# A nanobody against a Microgenomates transcriptional repressor

The target is a transcriptional repressor from the Microgenomates group, possibly a single domain of it: MNLDLTLSSLRDKGYKITNVRKEVVGIFSKADKPLSAGEVHNILQTSGLSVNKTTVYRELVFLLKAGCLIEVNLKPKEISYESKDLMHHHHLVCETCGKVDNVTNCLAKELEEDVLKKKGFKISRHSLEFYGTCADCSKKA

The starting binder is a nanobody, numbered straight along its chain: QVQLQESGGGLVQAGGSLRLSCAASGSSSLFGSMGWYRQAPGKQREFVAISRLVTTRYAGSVKGRFTISRDNAKNTVYLQMNSLEPEDTAVYYCNVTDFGDEYWGQGTQVTVSA

Computed backbone of the complex, before any changes:
């Protein structure tokens, strides 16, 4: 997600770009992993923007509906959000410490192409996350 | 601090319909997810449906028969249950998450007679 291109696209579609909206787009433009609503809120507070929970959710809903973000379910009972541009990055979740890392070699593109070729089915989305033990936690065993 | 009030349960014959409601109070904020779980006698609580901010998800056993919806202005989630079967008999629990905190309703009994 490029900050300036995203903001320009939203303006071209007639959306108002408030300071909060600009900052939330900025947060996701720099993020390399999914963020929860609470993490977004904490980053905004640290940057000097005092916003309530409803405002954070409202901006997330806006960006989700605008096609800029996707919802990602990495942990039980906690929804995270990431740039749509990162949707082919698969997450590695350590079940011991909760660390989240990424794998960028996505075999799902090959499967999607194969399914389209062989079945005529156009896959619009998928979800694939891996759970296990990170290198640091494995060394402690 | 979030309080959940479920309603709409009851007794219905197989093939019938019920609509469950769960109103959340104690906050004016949107919720990251609102959903439904159920627990039959002698079984573990199981997932039924969830409404995230923009997506929904269903357990395989209810897909096509149940529809979840939410009214964010009222902080209320609904579960429309159609084509009910005796196997749907359970206590249905509302579940809401808000910034990592999880809240549960008291449950509402749904009984589907053969």
């Amino acid at each position: 997600m490029n900050l300036d291109l995203t903001l320009s696209s939203l303006r071209d579609k007639g959306y108002k770009i408030t300071n909060v909206r600009k900052e939330v787009v900025g947060i996701f433009s720099k993020a390399d992993k999914p963020l929860s609503a609470g993490e977004v809120h904490n980053i905004l507070q640290t940057s000097g923007l005092s916003v309530n929970k409803t405002t954070v959710y409202r901006e997330l809903v806006f960006l989700l509906k605008a096609g800029c973000l996707i919802e990602v379910n990495l942990k039980p009972k906690e929804i995270s959000y990431e740039s749509k541009d990162l949707m082919h990055h698969h997450h590695l979740v350590c079940e011991t410490c909760g660390k989240v890392d990424n794998v960028t070699n996505c075999l799902a593109k090959e499967l999607e192409e194969d399914v389209l070729k062989k079945k005529g089915f156009k896959i619009s989305r998928h979800s694939l996350e891996f759970y296990g033990t990170c290198a640091d936690c494995s060394k402690k065993a | 601090q979030v309080q959940l009030q479920e309603s709409g349960g009851g007794l219905v014959q197989a093939g019938g319909s019920l609509r469950l409601s769960c109103a959340a109070s104690g906050s004016s904020s949107l919720f990251g997810s609102m959903g439904w779980y159920r627990q039959a006698p002698g079984k573990q609580r199981e997932f039924v449906a969830i409404s995230r901010l923009v997506t929904t998800r269903y357990a395989g056993s209810v897909k096509g028969r149940f529809t979840i919806s939410r009214d964010n202005a009222k902080n209320t989630v609904y579960l429309q249950m159609n084509s009910l079967e005796p196997e749907d008999t359970a206590v249905y629990y509302c579940n809401v998450t808000d910034f990592g905190d999880e809240y549960w309703g008291q449950g509402t009994q749904v009984t589907v007679s053969a």

Every structure and every binding outcome discussed here is a computed prediction, not a laboratory measurement.

## The first two loops, around the target's Y57

How would S28T/L30I, two changes in the binder's first loop, alter the interaction with the target? They are predicted to weaken it greatly, so the working design stays as it is. In that design S28 only grazes the target's T54, while L30 rests against the target's Y57. Leucine and isoleucine are equally greasy and differ only in where they branch, so perhaps L30 is held to a demanding shape. That is a guess, because the mutant gives no pose reliable enough to read contacts from, and the two changes arrive together.

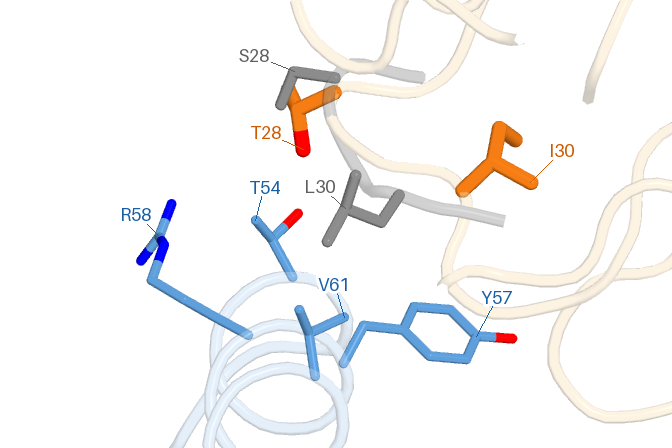
S28T and L30I laid onto the earlier design's pose, with the old side chains gray, the new ones orange and the target's T54, Y57, R58 and V61 blue. Only one of the repeated predictions is pictured each time, with dashes for its possible hydrogen bonds; the description keeps to bonds found in a majority of the models.

Briefly, then: G32I/R52Y and binding? The pair is predicted to impair it severely, and neither change is kept. G32, in the first loop, offers its backbone to the target's Y57 as a hydrogen-bond partner. R52, in the second loop, lies against the target's E71, N73 and I79. Glycine has no side chain, so isoleucine brings bulk to a place that had none, and crowding is a plausible cause. The model settles on no trustworthy arrangement, though, so R52Y can't be cleared or blamed yet.

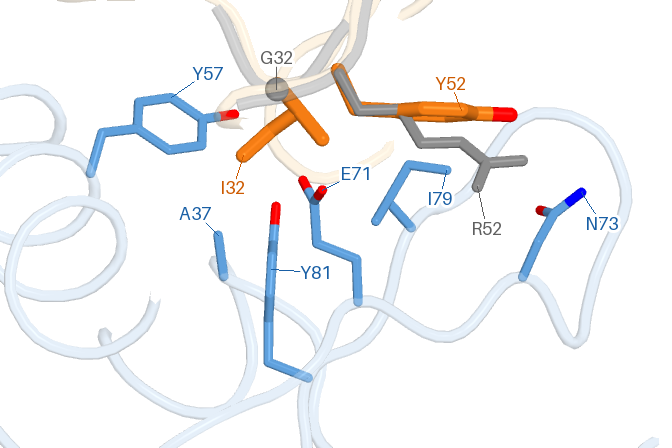
G32I and R52Y laid onto the earlier design's pose, near the target's A37, Y57, E71, N73, I79 and Y81.

Now take S28T again, this time with L53F in the second loop. Does this mutant bind the target more tightly or more loosely than the working design? Much more loosely, by prediction, and the working design stands. L53 is a busy residue: its side chain sits among the target's Y57, V61, L64 and Y81, and its backbone hydrogen-bonds to the target's E71. Phenylalanine is also greasy, but larger and flat, and may not fit where leucine does. With no dependable pose for the mutant, that remains an inference.

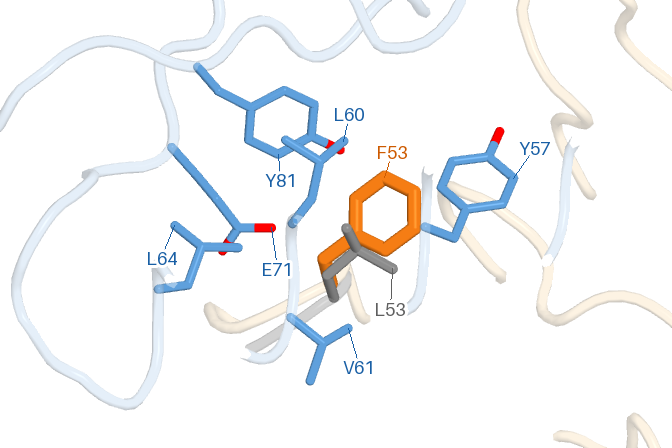
L53F laid onto the earlier design's pose, near the target's Y57, L60, V61, L64, E71 and Y81.

Does S29I/L30I improve binding to the target? No, the prediction is that it makes binding much worse, and the working design is unchanged. S29 is a small polar residue that just brushes the target's T54, and L30 is the same leucine that leans on the target's Y57. Isoleucine at 29 replaces a polar side chain with a greasy one beside a polar threonine, which is a questionable trade. L30I has now appeared in two failing pairs, with a different partner each time, but it has never been tried alone.

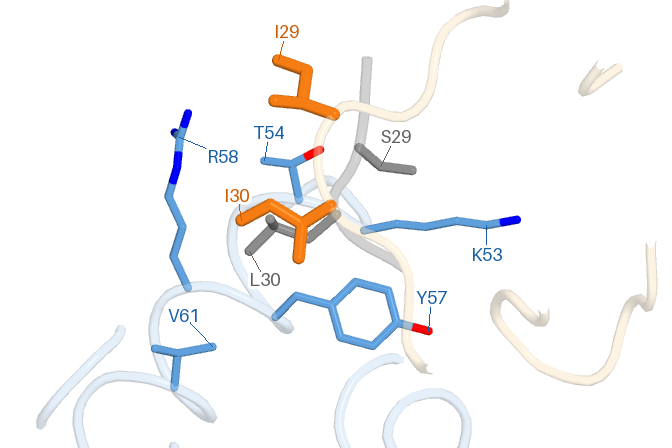
S29I and L30I near the target's K53, T54, Y57, R58 and V61.

## Where the third loop joins in

Is the S29D/D98Y mutant a better binder than the working design? One change puts a negative charge into the first loop, and the other removes one from the third. Yes, it is predicted to be the better binder, and it becomes the working design. Before, S29 hardly met the target, while D98 made a salt bridge with the target's K53 and a hydrogen bond to its Y57. Now D29 hydrogen-bonds to the target's T54, and Y98 lies against K53 and Y57. A broad aromatic ring can cover the lysine's greasy stem and the tyrosine together, which may make up for the lost salt bridge. The two changes can't be credited separately.

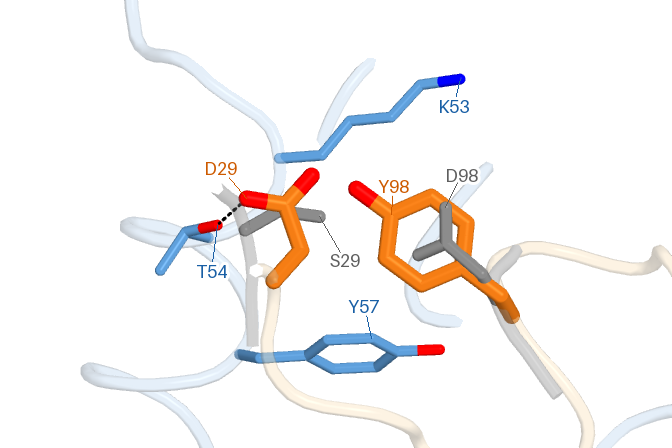
S29D and D98Y near the target's K53, T54 and Y57.

Predict the consequence of L30V/F31K for target engagement. Probably much weaker engagement, so both changes are dropped. L30 still sits on the target's Y57, and its neighbor F31 makes only slight contact with that same tyrosine. Valine is smaller than leucine and covers less surface, while lysine swaps a greasy ring for a charge. Either could hurt, but the mutant's pose is too uncertain to say which does.

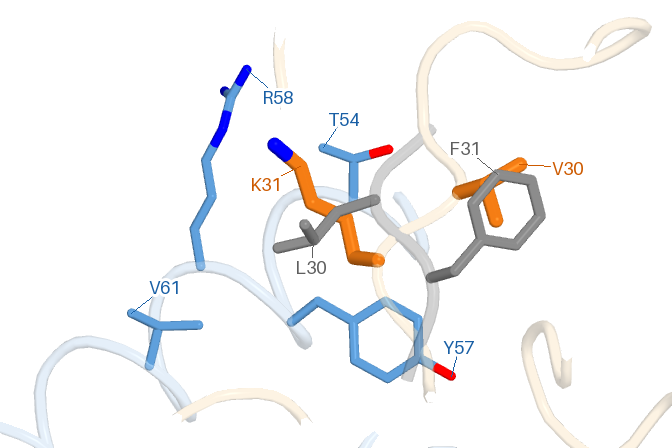
L30V and F31K laid onto the earlier design's pose, near the target's T54, Y57, R58 and V61.

How would G32V/T97Q change the interaction? It is predicted to weaken it greatly, and the working design carries on. G32 again supplies a backbone hydrogen bond to the target's Y57, and T97, in the third loop, lightly touches the target's Y57 and K77. Valine adds a branched side chain where glycine has none, the same kind of change as G32I. Crowding would explain both results, although no reliable pose confirms it and T97Q may contribute.

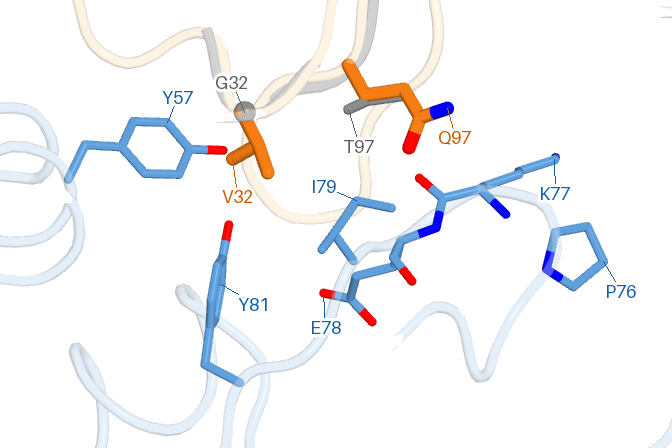
G32V and T97Q laid onto the earlier design's pose, near the target's Y57, P76, K77, E78, I79 and Y81.

Staying in the third loop: Y98R/F99Y and binding? The prediction is a severe loss, and neither change is adopted. Y98 covers the target's K53 and Y57. F99 is surrounded by the target's A37, G38, H41, K53, V56 and Y57, and its backbone hydrogen-bonds to Y57. Arginine places a positive charge next to a positively charged lysine, and tyrosine brings a polar hydroxyl into a mostly greasy setting. Both are reasonable suspects, and the pair doesn't separate them.

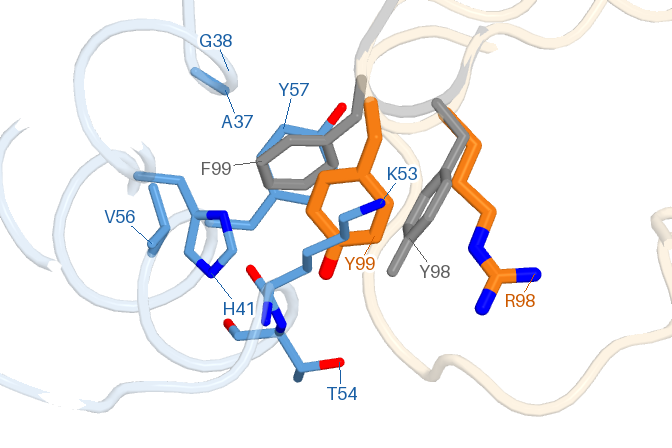
Y98R and F99Y laid onto the earlier design's pose, near the target's A37, G38, H41, K53, T54, V56 and Y57.

Would L30P/F99W hold the target more tightly or more loosely than the working design? Much more loosely, according to the prediction, so the working design remains. Proline stiffens the backbone of the first loop just where L30 meets the target's Y57. Tryptophan is bigger than the phenylalanine it replaces, and F99 already has target residues all around it. Size could be the trouble at 99 and rigidity at 30, but without a credible pose these are only possibilities.

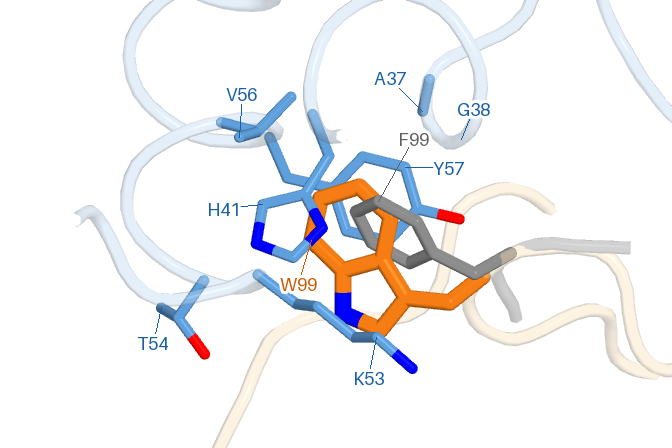
F99W laid onto the earlier design's pose, near the target's A37, G38, H41, K53, T54, V56 and Y57.

## Second-loop residue 52 and third-loop residue 98

Does S28T/R52Y, two changes already seen in other company, improve binding? Yes, it is predicted to, and the mutant becomes the working design. S28 had no lasting contact, and T28 merely grazes the target's T54. R52 lay against the target's E71 and I79; Y52 keeps I79 and gains a hydrogen bond to N73. Tyrosine can be greasy and polar at once, which suits such mixed surroundings. Notice also that both changes sat in failing pairs earlier, so neither is ruinous in this setting. That casts more suspicion on their former partners, L30I, L53F and G32I.

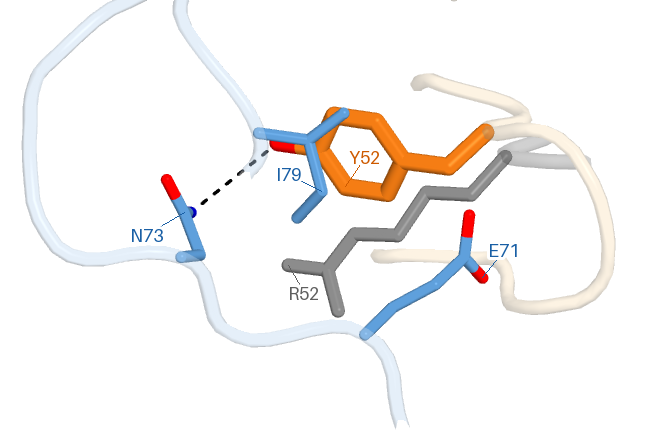
R52Y near the target's E71, N73 and I79.

What about G32L/Y98H: is it a better binder than the working design? No, it is predicted to be a far poorer one, and it is set aside. Y98 now touches the target's K53 and Y57 and also hydrogen-bonds to T54, while G32 still holds Y57 through its backbone. Histidine is a smaller ring than tyrosine and covers less. Leucine is the third bulky side chain tried at 32, and all three mutants fare very badly, each with a different partner. That pattern fits a position with no room to spare, even though this mutant yields no pose worth interpreting.

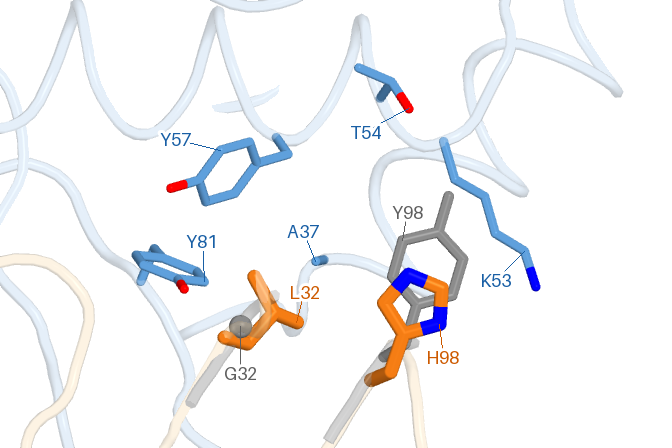
G32L and Y98H near the target's A37, K53, T54, Y57 and Y81.

Predict what L30I/F31M does to target engagement. It probably weakens it, though less drastically than many changes so far, and the working design is kept. This time the pose can be read. I30 touches the target's Y57 and R58 just as L30 does, and M31 grazes Y57 just as F31 does. What disappears is next door: the backbone hydrogen bond from G32 to Y57. Perhaps the altered neighbors disturb the loop there, but the direct contacts of the changed residues don't explain the loss.

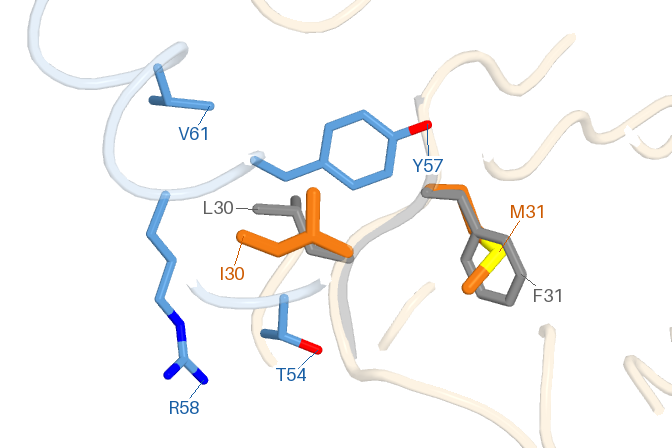
L30I and F31M near the target's T54, Y57, R58 and V61.

How would Y52A/Y98F change the interaction, given that both tyrosines are making hydrogen bonds? It is predicted to strengthen it, and the mutant becomes the working design. Y52 gives up its bond to the target's N73, and A52 only brushes E71, L74 and I79. F98 gives up the bond to T54 but still covers K53 and Y57. Meanwhile the binder's Y37 and I50 now rest on the target's P76, and L53 reaches L60. A smaller residue at 52 may let the surfaces settle closer together. The share owed to each change is unknown.

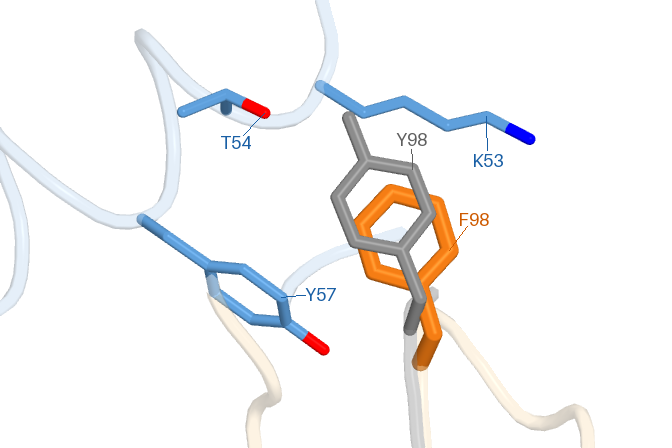
Y98F near the target's K53, T54 and Y57.

## The third loop and the edge at P76 and K77

F98D/E102D, briefly: what happens to binding? It is predicted to be impaired, and the working design stays put. D102 still lies against the target's K77, as E102 does. D98 is another matter: it only skims Y57 and loses K53, and the binder's I50 and L53 lose their contacts with P76 and L60. A small charged side chain can't cover what the phenylalanine ring covers, which is the likelier source of the loss, although E102D is not ruled out.

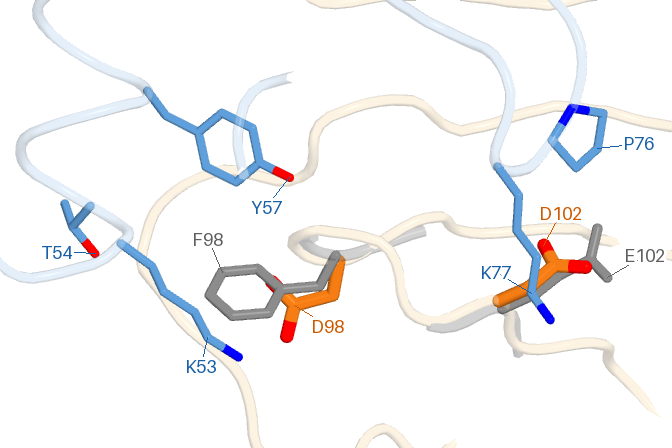
F98D and E102D near the target's K53, T54, Y57, P76 and K77.

Does S33H/N95S, one change in the first loop and one in the third, bind more tightly or more loosely? Far more loosely, the prediction says, and neither change is retained. H33 actually gains ground, lying on the target's P76 and I79, which S33 barely meets. S95, however, loses the hold that N95 had on P76, and the binder's I50, L53 and V54 lose contacts with P76, L60 and K65. The larger histidine may be pushing its surroundings out of place: a local gain, paid for elsewhere.

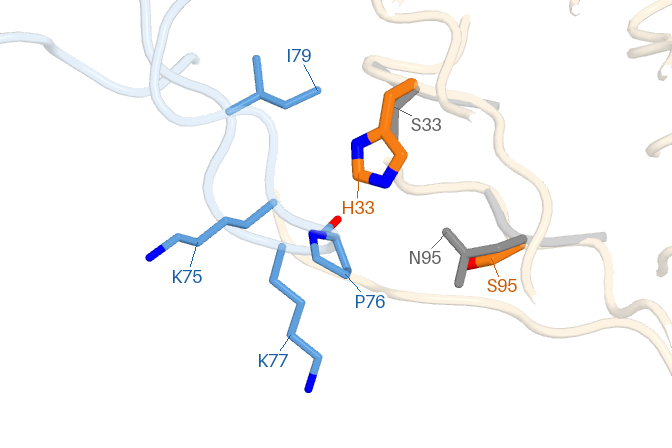
S33H and N95S near the target's K75, P76, K77 and I79.

Does S33T/L53M improve matters? No, it is predicted to make binding much worse, so the working design holds. T33 touches the target only faintly, as S33 does. M53 keeps Y57, V61 and the backbone bond to E71, but loses L60, L64 and Y81. The whole binder also shifts: F31 takes up contact with Y57, while L30 and G32 let go of it. Methionine is greasy but slender and flexible, and may fill the space less well than leucine.

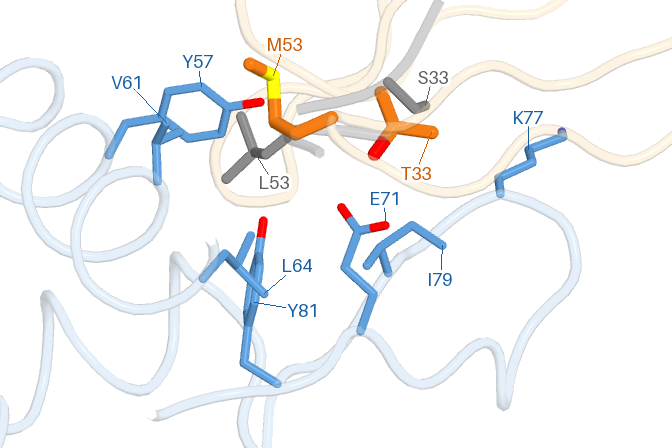
S33T and L53M near the target's Y57, V61, L64, E71, K77, I79 and Y81.

Is the F31Q/E102F mutant a better binder than the working design? No, it is predicted to be a much poorer one, and it is not carried forward. F102 touches both P76 and K77, one more target residue than E102 reaches. Yet Q31 loses F31's light touch, and the first loop lets go: D29 loses T54, and L30 and G32 lose Y57. Removing a negative charge beside the target's lysine may cost something too, but the two changes can't be told apart.

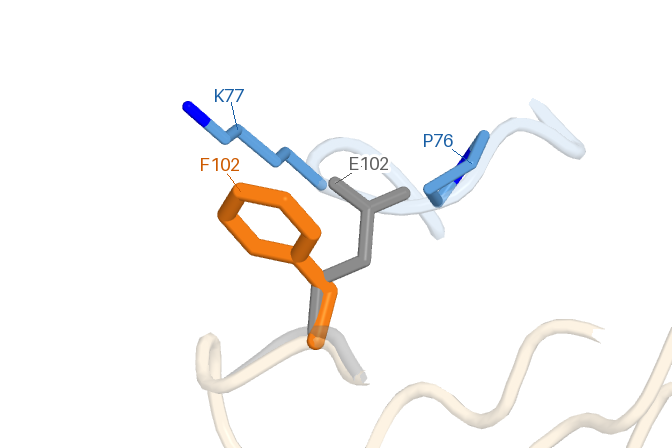
E102F near the target's P76 and K77, with the old binder laid onto the new pose.

## The whole complex

The best design is therefore the one carrying S28T/S29D/R52A/D98F relative to the start, and it is predicted to bind far better than the starting nanobody: QVQLQESGGGLVQAGGSLRLSCAASGSTDLFGSMGWYRQAPGKQREFVAISALVTTRYAGSVKGRFTISRDNAKNTVYLQMNSLEPEDTAVYYCNVTFFGDEYWGQGTQVTVSA

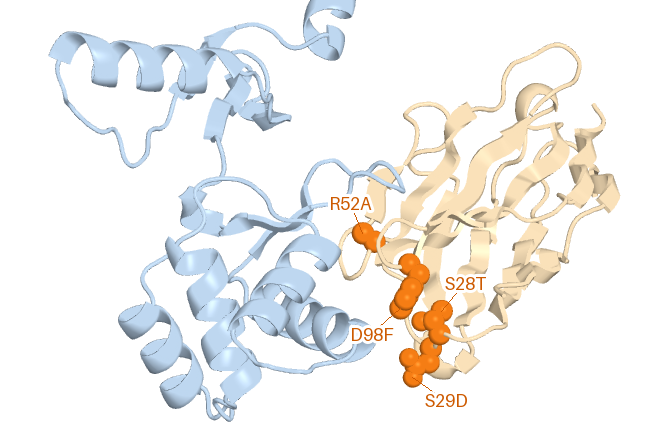
The whole final complex, with the target pale blue, the binder pale orange and the side chains that differ from the start shown as orange spheres.

## What this target wants from a binder

The predictions favor a binder built around the target's Y57. F99 is the center of the contact, and both aromatic replacements, tyrosine and tryptophan, appear in failing pairs, so phenylalanine is the side chain to keep. Beside it, position 98 favors a flat aromatic: tyrosine and phenylalanine both occur in improved designs, while arginine, histidine and a return to aspartate occur in weakened ones.

In the first loop, G32 is best left as glycine, since isoleucine, valine and leucine all accompany large losses. L30 is best left as leucine, since no pair that alters it succeeds. Position 29 seems to welcome aspartate, which in the best design hydrogen-bonds to the target's T54 and forms a salt bridge with its R58.

In the second loop, L53 fills a greasy patch formed by Y57, L60, V61, L64 and Y81, and neither phenylalanine nor methionine is predicted to replace it well. V54 and T55, never altered here, hold E71. Position 52 is more forgiving, and alanine there belongs to the best design. At the edge, N95 rests on P76 and E102 on K77, and keeping both is the cautious choice.

What should be avoided? Bulk at 32, positive charge beside K53, and reshaping greasy side chains that already fit. Nearly all of these lessons come from paired changes, so each is best treated as a strong hint to test one change at a time.